The target is the bacterial nitrogen regulatory protein P-II.

Target sequence: MKAVMIVYNHGITEEVDEALEKLSIRGFTRFINVHGQGSDKGEPHLGTHIWPSQNAVVLTVIEDDKVDPLLEEVRQINREAEEQGIHAFVWNIEKTV

Starting binder sequence: GAKAVLKKLKQIANNAISDSYYRDSIIFFIQKASKRIREDRSKENFEKQLKIFLDEVAKKLPNHPGLGELLEEFAKAFKELYKEILKQ

The two are predicted to dock like this:
Amino acid sequence: MKAVMIVYNHGITEEVDEALEKLSIRGFTRFINVHGQGSDKGEPHLGTHIWPSQNAVVLTVIEDDKVDPLLEEVRQINREAEEQGIHAFVWNIEKTV
Amino acid sequence: GAKAVLKKLKQIANNAISDSYYRDSIIFFIQKASKRIREDRSKENFEKQLKIFLDEVAKKLPNHPGLGELLEEFAKAFKELYKEILKQ
């Protein structure tokens, strides 16, 4: 089992949801109203000087064979939305309930 | 060039759309349409991608004041983008 965390600009939530649905990933937690600073290629959002972007985070625990397909979906979204930012992180789950 | 017009498209969204969720969503679709037009520069594909984009804006902002004018502004800027893409 692997944990996958996807951090993304909230404007691409529908695209992230479509990727999860395509892979039959039904179990996840979404954190909304998260503030973050984008990559060097991202533009700051116009508005307050405190928060350069409004993000969401999806955390899911999935079978190993779904990891690479999910990362490919994230890469496809990222190619279309480079300036708005989407990133994925993967780590091993030693134990879960 | 094409980059300057793409920036103009994003500025139209920034000026017209106050809600950050809908604004950022429309900016994503601006970039998506631009990429798909670059991948297939035929006039048929340009018209298809423009229609898809304008339909998405109307779907997300059905009650936006001056929606018709906003759609026309986007269409004009996408036609400018297409001309720049055809130049390379």

All structures and outcomes described here are computed predictions, and none has been measured in an experiment.

## Step 1: R36K

R36, in the binder's second helix, forms a salt bridge with target E80. Replacing it with lysine is predicted to be tolerated, with essentially no change. K36 keeps the positive charge but finds no steady partner, which suggests that this bridge contributes little. The starting sequence remains the working design.

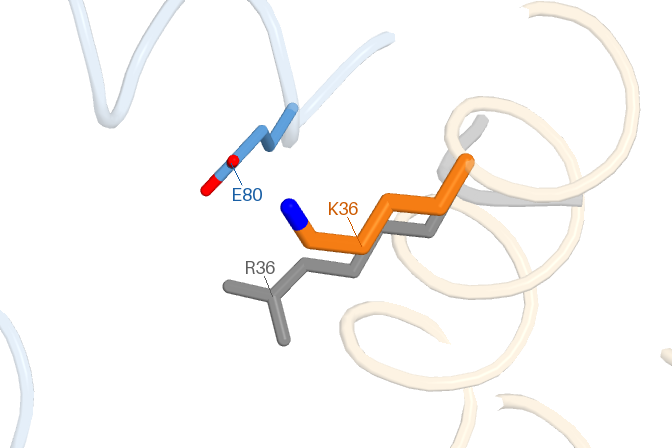
R36K beside target E80, with the old side chain in gray, the new one in orange and the target's residues in blue. These views use one predicted model apiece and draw its polar contacts as dashes; only those that persist from model to model count as bonds in the text.

## Step 2: I17S/I27Y

Binder I17 lies in a loop with no steady target contact, while I27, in the second helix, rests against target Q84. Predicted binding is about the same with I17S/I27Y, and neither replacement is kept. S17 stays clear of the target and Y27 only grazes Q84. Binder Q31 gains contact with target E83, while binder K35 loses its packing against target E80, so these small shifts may offset each other.

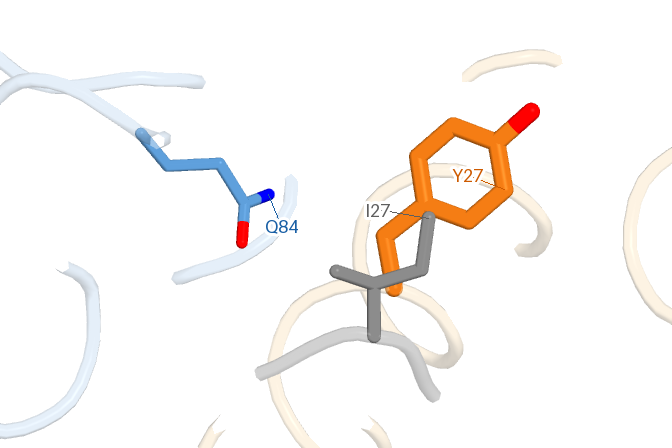
I27Y near target Q84.

## Step 3: N14D/I27P

Binder I27, next to target Q84, now becomes proline, and N14, a first-helix residue with no steady target contact, becomes aspartate. The result is a large predicted loss, with no reliable placement of the binder, and the pair is dropped. Proline lacks a backbone amide hydrogen and may disrupt the helix that carries most of the interface, though N14D could also contribute.

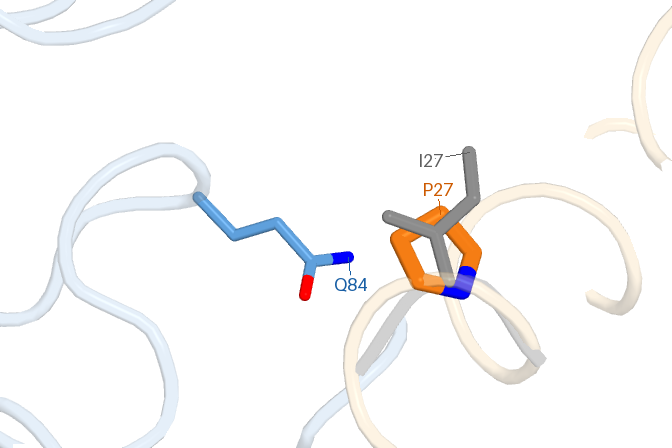
I27P near target Q84, with the variant laid onto the working design's pose.

## Step 4: D24Y/F28L/Q31M/K32R

These replacements run along the binder's second helix. D24 hydrogen-bonds to target N9 and H10, and F28 packs against target I12, E15, E80 and A81; both also make backbone hydrogen bonds with target Q84. Binder Q31 hydrogen-bonds to Q84 too, and K32 lies against target E80.

The variant is expected to be a much weaker binder and is discarded. No dependable bound structure emerges. Removing polar groups while shrinking the central aromatic side chain is a plausible cause, but the individual effects cannot be separated.

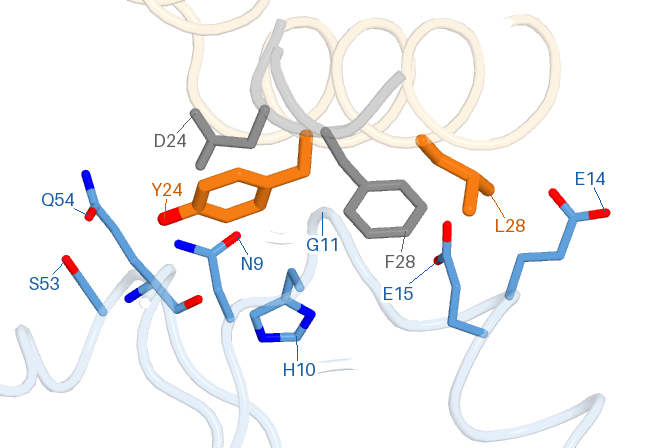
D24Y and F28L with target N9, H10, G11, E14, E15, S53 and Q54.

## Step 5: K10L/I27V/F29L/K35E

In the binder, K10 forms a salt bridge from the first helix to target E83, I27 touches target Q84, F29 brushes target E15, and K35 packs against target R79 and E80. Together the replacements are predicted to be severely damaging, so the working design stands. The binding mode becomes uncertain. Losing both lysines and adding a glutamate may suit this acidic surface poorly, although the smaller hydrophobic residues could share the blame.

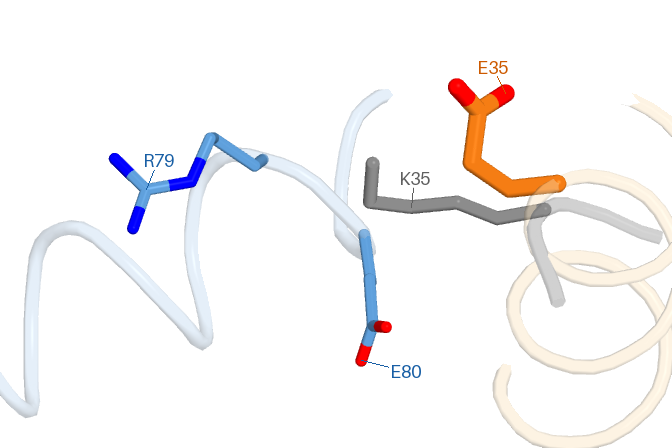
K35E beside target R79 and E80.

## Step 6: N14Y/D24M/I27F/F28L

This step changes binder N14, which has no steady partner, along with D24 at target N9 and H10, I27 at target Q84, and F28 over target I12 and A81. Predicted binding is far weaker, and the set is rejected. The complex has no well-defined arrangement. As in step 4, the loss of aspartate's hydrogen bonds coincides with the loss of phenylalanine's broad face, and either might matter.

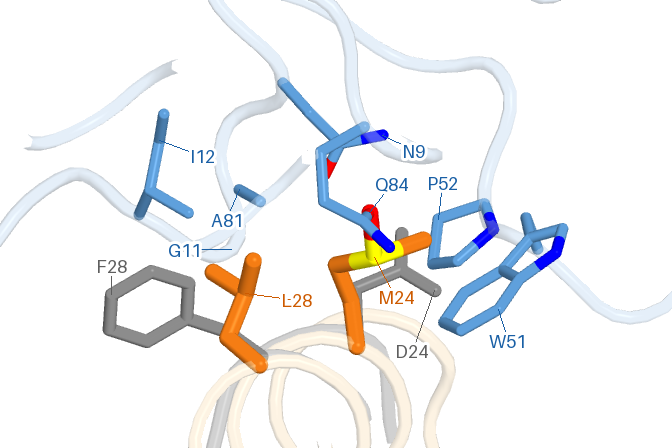
F28L and D24M with target N9, G11, I12, W51, P52, A81 and Q84.

## Step 7: Y21D/D24N/F29K/Q31L

Binder Y21 lies against H10 and G11 in a target loop, and binder D24 bonds to target N9 and H10. Farther along the helix, F29 skims target E15 and Q31 hydrogen-bonds to target Q84. Changing them together gives a large predicted loss, and nothing is carried forward. The binder cannot be positioned with confidence. Y21D removes a packing ring and Q31L a hydrogen-bonding amide, so the result says little about D24N or F29K individually.

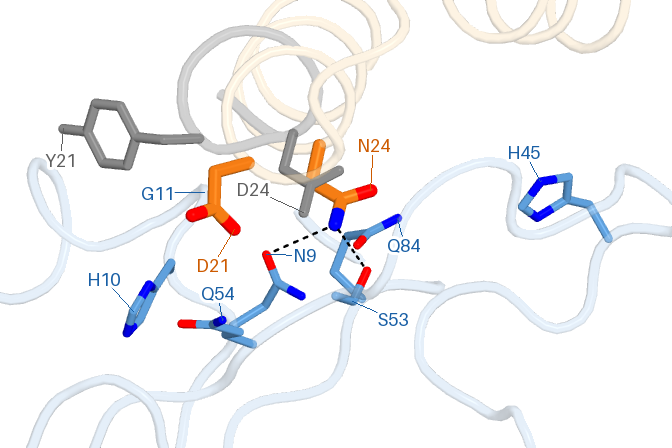
D24N and Y21D with target N9, H10, G11, H45, S53, Q54 and Q84.

## Step 8: D24I

Here binder D24 changes alone, at its site among target N9, H10 and Q84. Isoleucine is predicted to be highly damaging, and aspartate stays. No trustworthy complex is obtained. A branched hydrocarbon side chain cannot hydrogen-bond to these polar neighbours, which suggests that position 24 needs a suitably placed polar group.

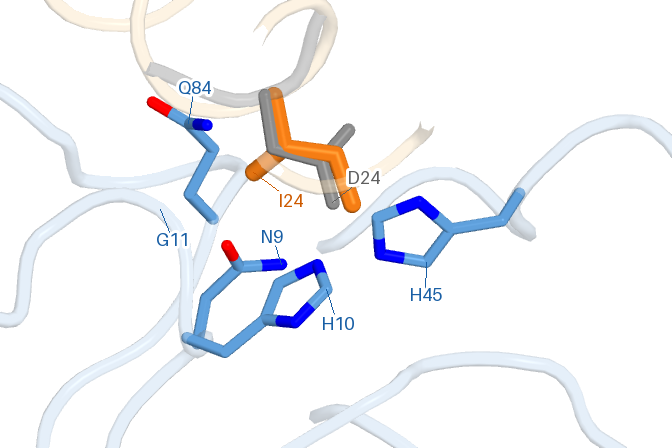
D24I among target N9, H10, G11, H45 and Q84, overlaid on the working design's pose.

## Step 9: D24L/I27L

Leucine replaces both binder D24, the hydrogen-bond partner of target N9 and H10, and binder I27, which touches target Q84. This variant is expected to be a far weaker binder and is set aside. Its placement is again unresolved. Leucine suits helices better than isoleucine but is equally unable to hydrogen-bond through its side chain, so the result fits step 8, although I27L is not tested separately.

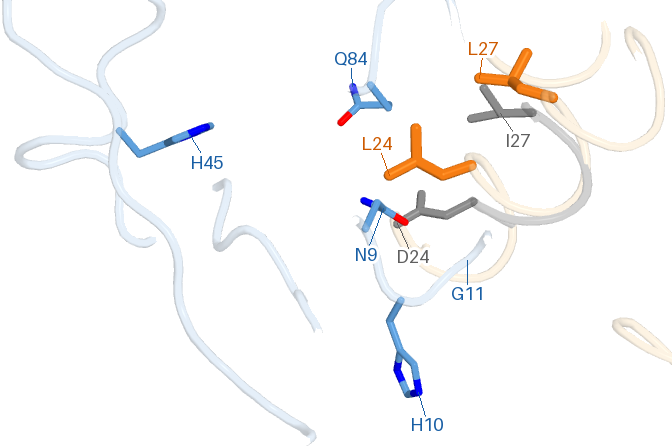
D24L and I27L with target N9, H10, G11, H45 and Q84.

## Step 10: F28E

Binder F28 covers a patch formed by target I12 and A81 and flanked by target E15 and E80. Glutamate in its place brings a large predicted loss, so phenylalanine is retained. The variant has no convincing bound position. The likely reason is that it gives up broad nonpolar packing while putting a negative charge between acidic residues.

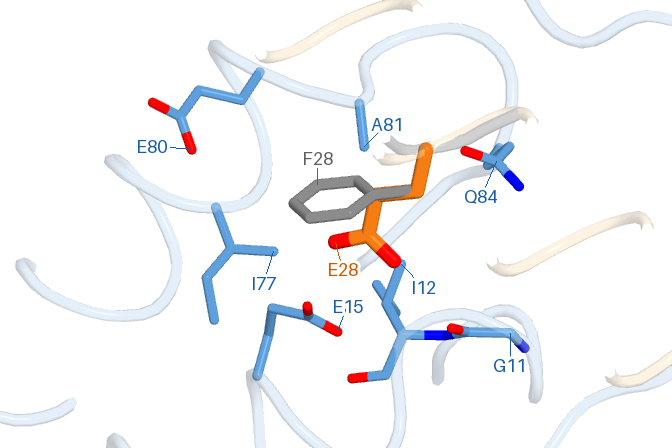
F28E among target G11, I12, E15, I77, E80, A81 and Q84, superimposed on the working design's pose.

## Step 11: F29Y/K60E

Binder F29 has only a glancing contact with target E15, while K60, in the binder's third helix, forms a salt bridge with target E14. With F29Y/K60E, predicted binding is much weaker, and the pair is not adopted. The docking geometry is unclear. Charge reversal probably turns attraction to E14 into repulsion, especially with binder E56 already nearby, but an effect of F29Y cannot be excluded.

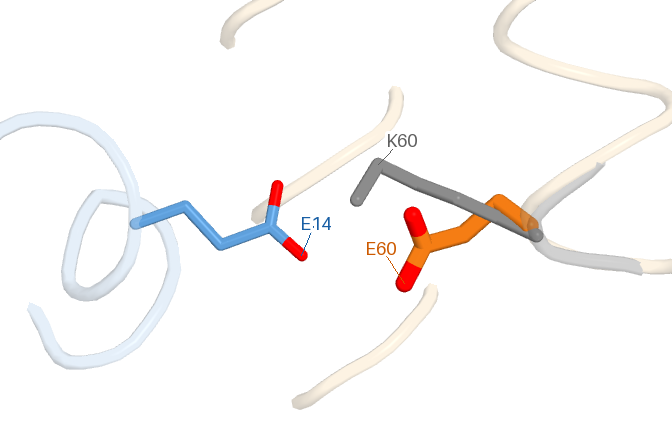
K60E beside target E14, with the variant laid onto the working design's pose.

## Step 12: N14H/Y21E

Binder N14 makes no lasting target contact, whereas Y21 packs against target H10 and G11. The combination is predicted to be very damaging, leaving the working design unchanged. No reliable interface is found. Glycine leaves the target's backbone exposed for a flat ring to rest on, and glutamate is probably a poor substitute, though the effect of N14H is unknown.

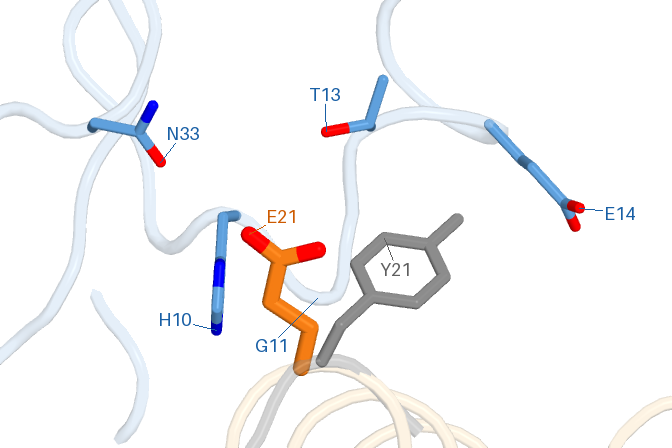
Y21E with target H10, G11, T13, E14 and N33, overlaid on the working design's pose.

## Step 13: F28M/Q31L

This step alters binder F28, on the patch around target I12 and A81, and binder Q31, which hydrogen-bonds to target Q84. A large predicted loss follows, and both original residues stay. The binder's position is left in doubt. Flexible methionine may fill the patch less well than a rigid ring, and leucine cannot make glutamine's hydrogen bond; either could explain the result.

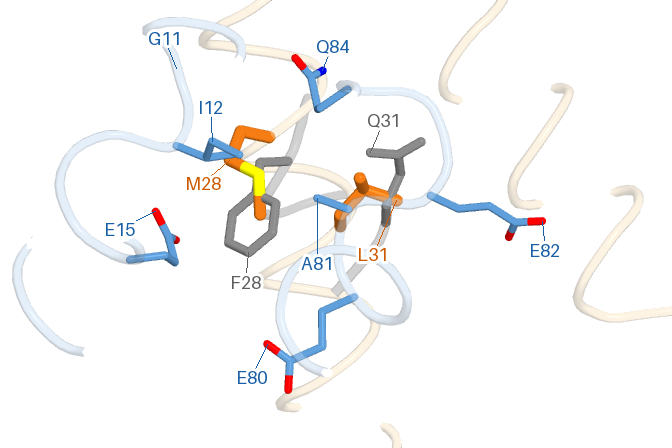
F28M and Q31L with target G11, I12, E15, E80, A81, E82 and Q84.

## Step 14: L6K

L6, in the binder's first helix, has no steady contact with the target. Lysine here gives a predicted gain, and L6K enters the working design.

K6 forms a salt bridge with target E82, as binder K10 now does too. Binder F28 reaches target I77, and binder Q31 hydrogen-bonds to the backbone of target E80. Meanwhile, target Q84 loses its packing with binder I27 and its backbone hydrogen bond with F28. The added charge probably secures the first helix to this acidic loop and slightly reseats the second.

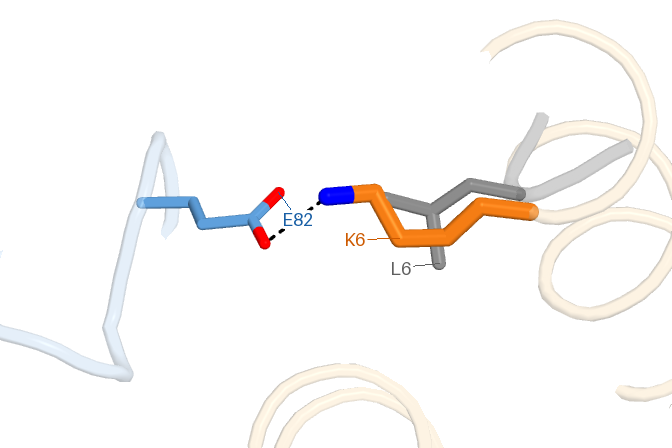
L6K beside target E82.

## Step 15: K6Q/Y21H/D24V/I27V

In the new working design, K6 pairs with target E82, Y21 rests on target H10 and G11, and I27 only grazes target Q84. Binder D24 packs against target N9 and H10 and hydrogen-bonds to H10. Replacing all of them is expected to make a much weaker binder, so the L6K design stands. The variant has no well-supported placement. Removing the new salt bridge and making position 24 nonpolar are both plausible causes, though neither is isolated.

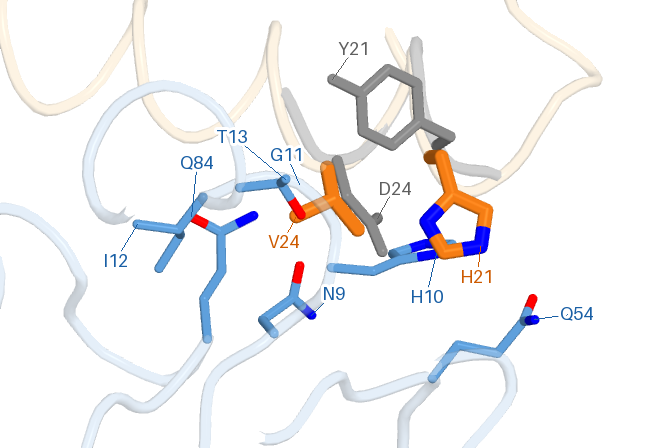
D24V and Y21H with target N9, H10, G11, I12, T13, Q54 and Q84, superimposed on the working design's pose.

## Step 16: D24Q/F29K

Binder D24 hydrogen-bonds to target H10 and has a backbone hydrogen bond with target Q84, while binder F29 hardly meets target E15. The pair is predicted to be advantageous and joins L6K in the working design.

Q24 gives up H10 but hydrogen-bonds to target N9 and Q84, keeping the backbone bond. K29 forms salt bridges with target E14 and E15, and binder S20 loses its backbone hydrogen bond to H10. Glutamine is longer than aspartate or asparagine and may span this polar site better, while lysine complements the acidic helix. The credit cannot be divided, but the loss in step 7 evidently does not rule out F29K.

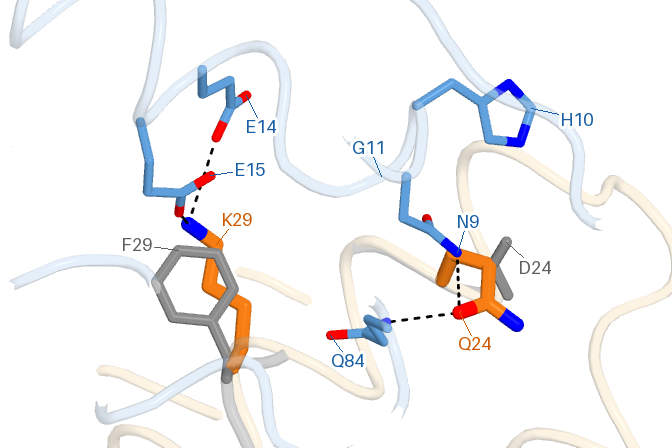
D24Q and F29K with target N9, H10, G11, E14, E15 and Q84.

## Step 17: K7Q/S18K/K32R/R36S

Binder K7, in the first helix, and S18, in a loop, have no steady target partners. Binder K32 packs against target E80, which R36 now touches only faintly. Predicted binding is stronger with these replacements, and all are carried forward.

R32 keeps the packing and adds a salt bridge to E80. Q7, K18 and S36 make no steady target contacts, and binder S20 loses its hydrogen bond to target Q54. Arginine's broad charged end may engage E80 better than lysine does from this position, although no variant tests K32R alone.

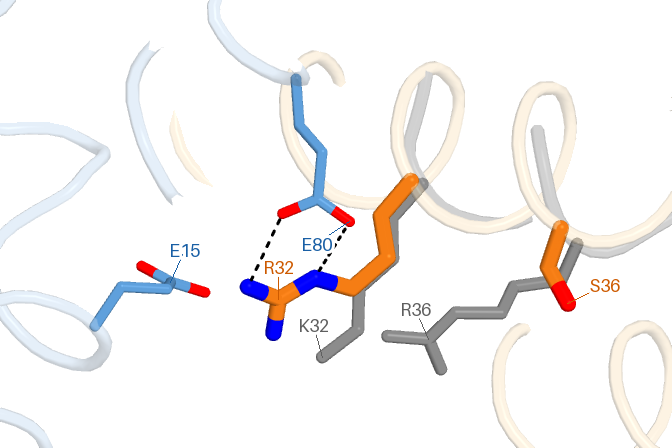
K32R and R36S with target E15 and E80.

## Step 18: Y21M/R32L

Binder Y21 packs against target H10 and G11 and has a backbone hydrogen bond with H10, while binder R32 packs and pairs with target E80. Y21M/R32L produces a large predicted loss and is not kept.

M21 retains the H10 contacts but loses G11, and L32 touches E80 without a salt bridge. Binder Q31 also loses a hydrogen bond to the backbone of target A81. New contacts form from binder S20, F28 and K35 to target Q54, Q84 and E80, respectively, but apparently do not compensate. The missing ring and charge may both matter, though the contacts do not fully explain so large a drop.

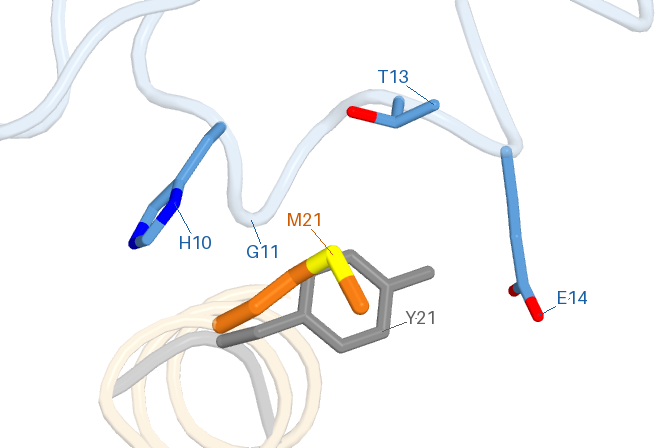
Y21M with target H10, G11, T13 and E14.

## The resulting design and what the target favors

The best design is the one from step 17, carrying L6K/K7Q/S18K/D24Q/F29K/K32R/R36S. Its interface is modelled with confidence, and it is expected to be a much stronger binder than the starting sequence.

Final binder sequence: GAKAVKQKLKQIANNAIKDSYYRQSIIFKIQRASKSIREDRSKENFEKQLKIFLDEVAKKLPNHPGLGELLEEFAKAFKELYKEILKQ

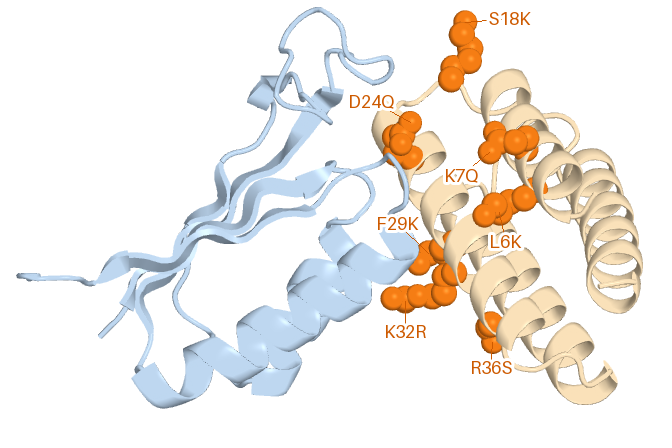
The whole final complex, with the target in pale blue, the binder in pale orange and the side chains that differ from the start as orange spheres.

The predictions favor a binder whose second helix combines aromatic packing with well-placed hydrogen bonds. Binder F28 covers target I12, E15, I77, E80 and A81, and binder Y21 lies over target H10 and G11. Position 24 suits a polar side chain, with glutamine linking target N9 and Q84 in the best design. Binder Q31 bonds to Q84 and to the backbone of target E80 and A81. The evidence at positions 21 and 31 comes only from combined replacements.

Around this core, the predictions favor positive charges facing the target's glutamates: binder K6 and K10 at E82, K29 at E14 and E15, R32 at E80, and K60 at E14. Of these, only K6 is supported by a replacement made alone. Binder position 36 appears to need no salt bridge, and positions 17 and 27 tolerate serine and tyrosine together.

The clearest things to avoid are a nonpolar side chain at binder position 24 and an acidic one at 28. With less certainty, the predictions also disfavor proline in the second helix, removal of the ring at 21 or 28, nonpolar residues at 31 or 32, and acidic residues at 35 or 60.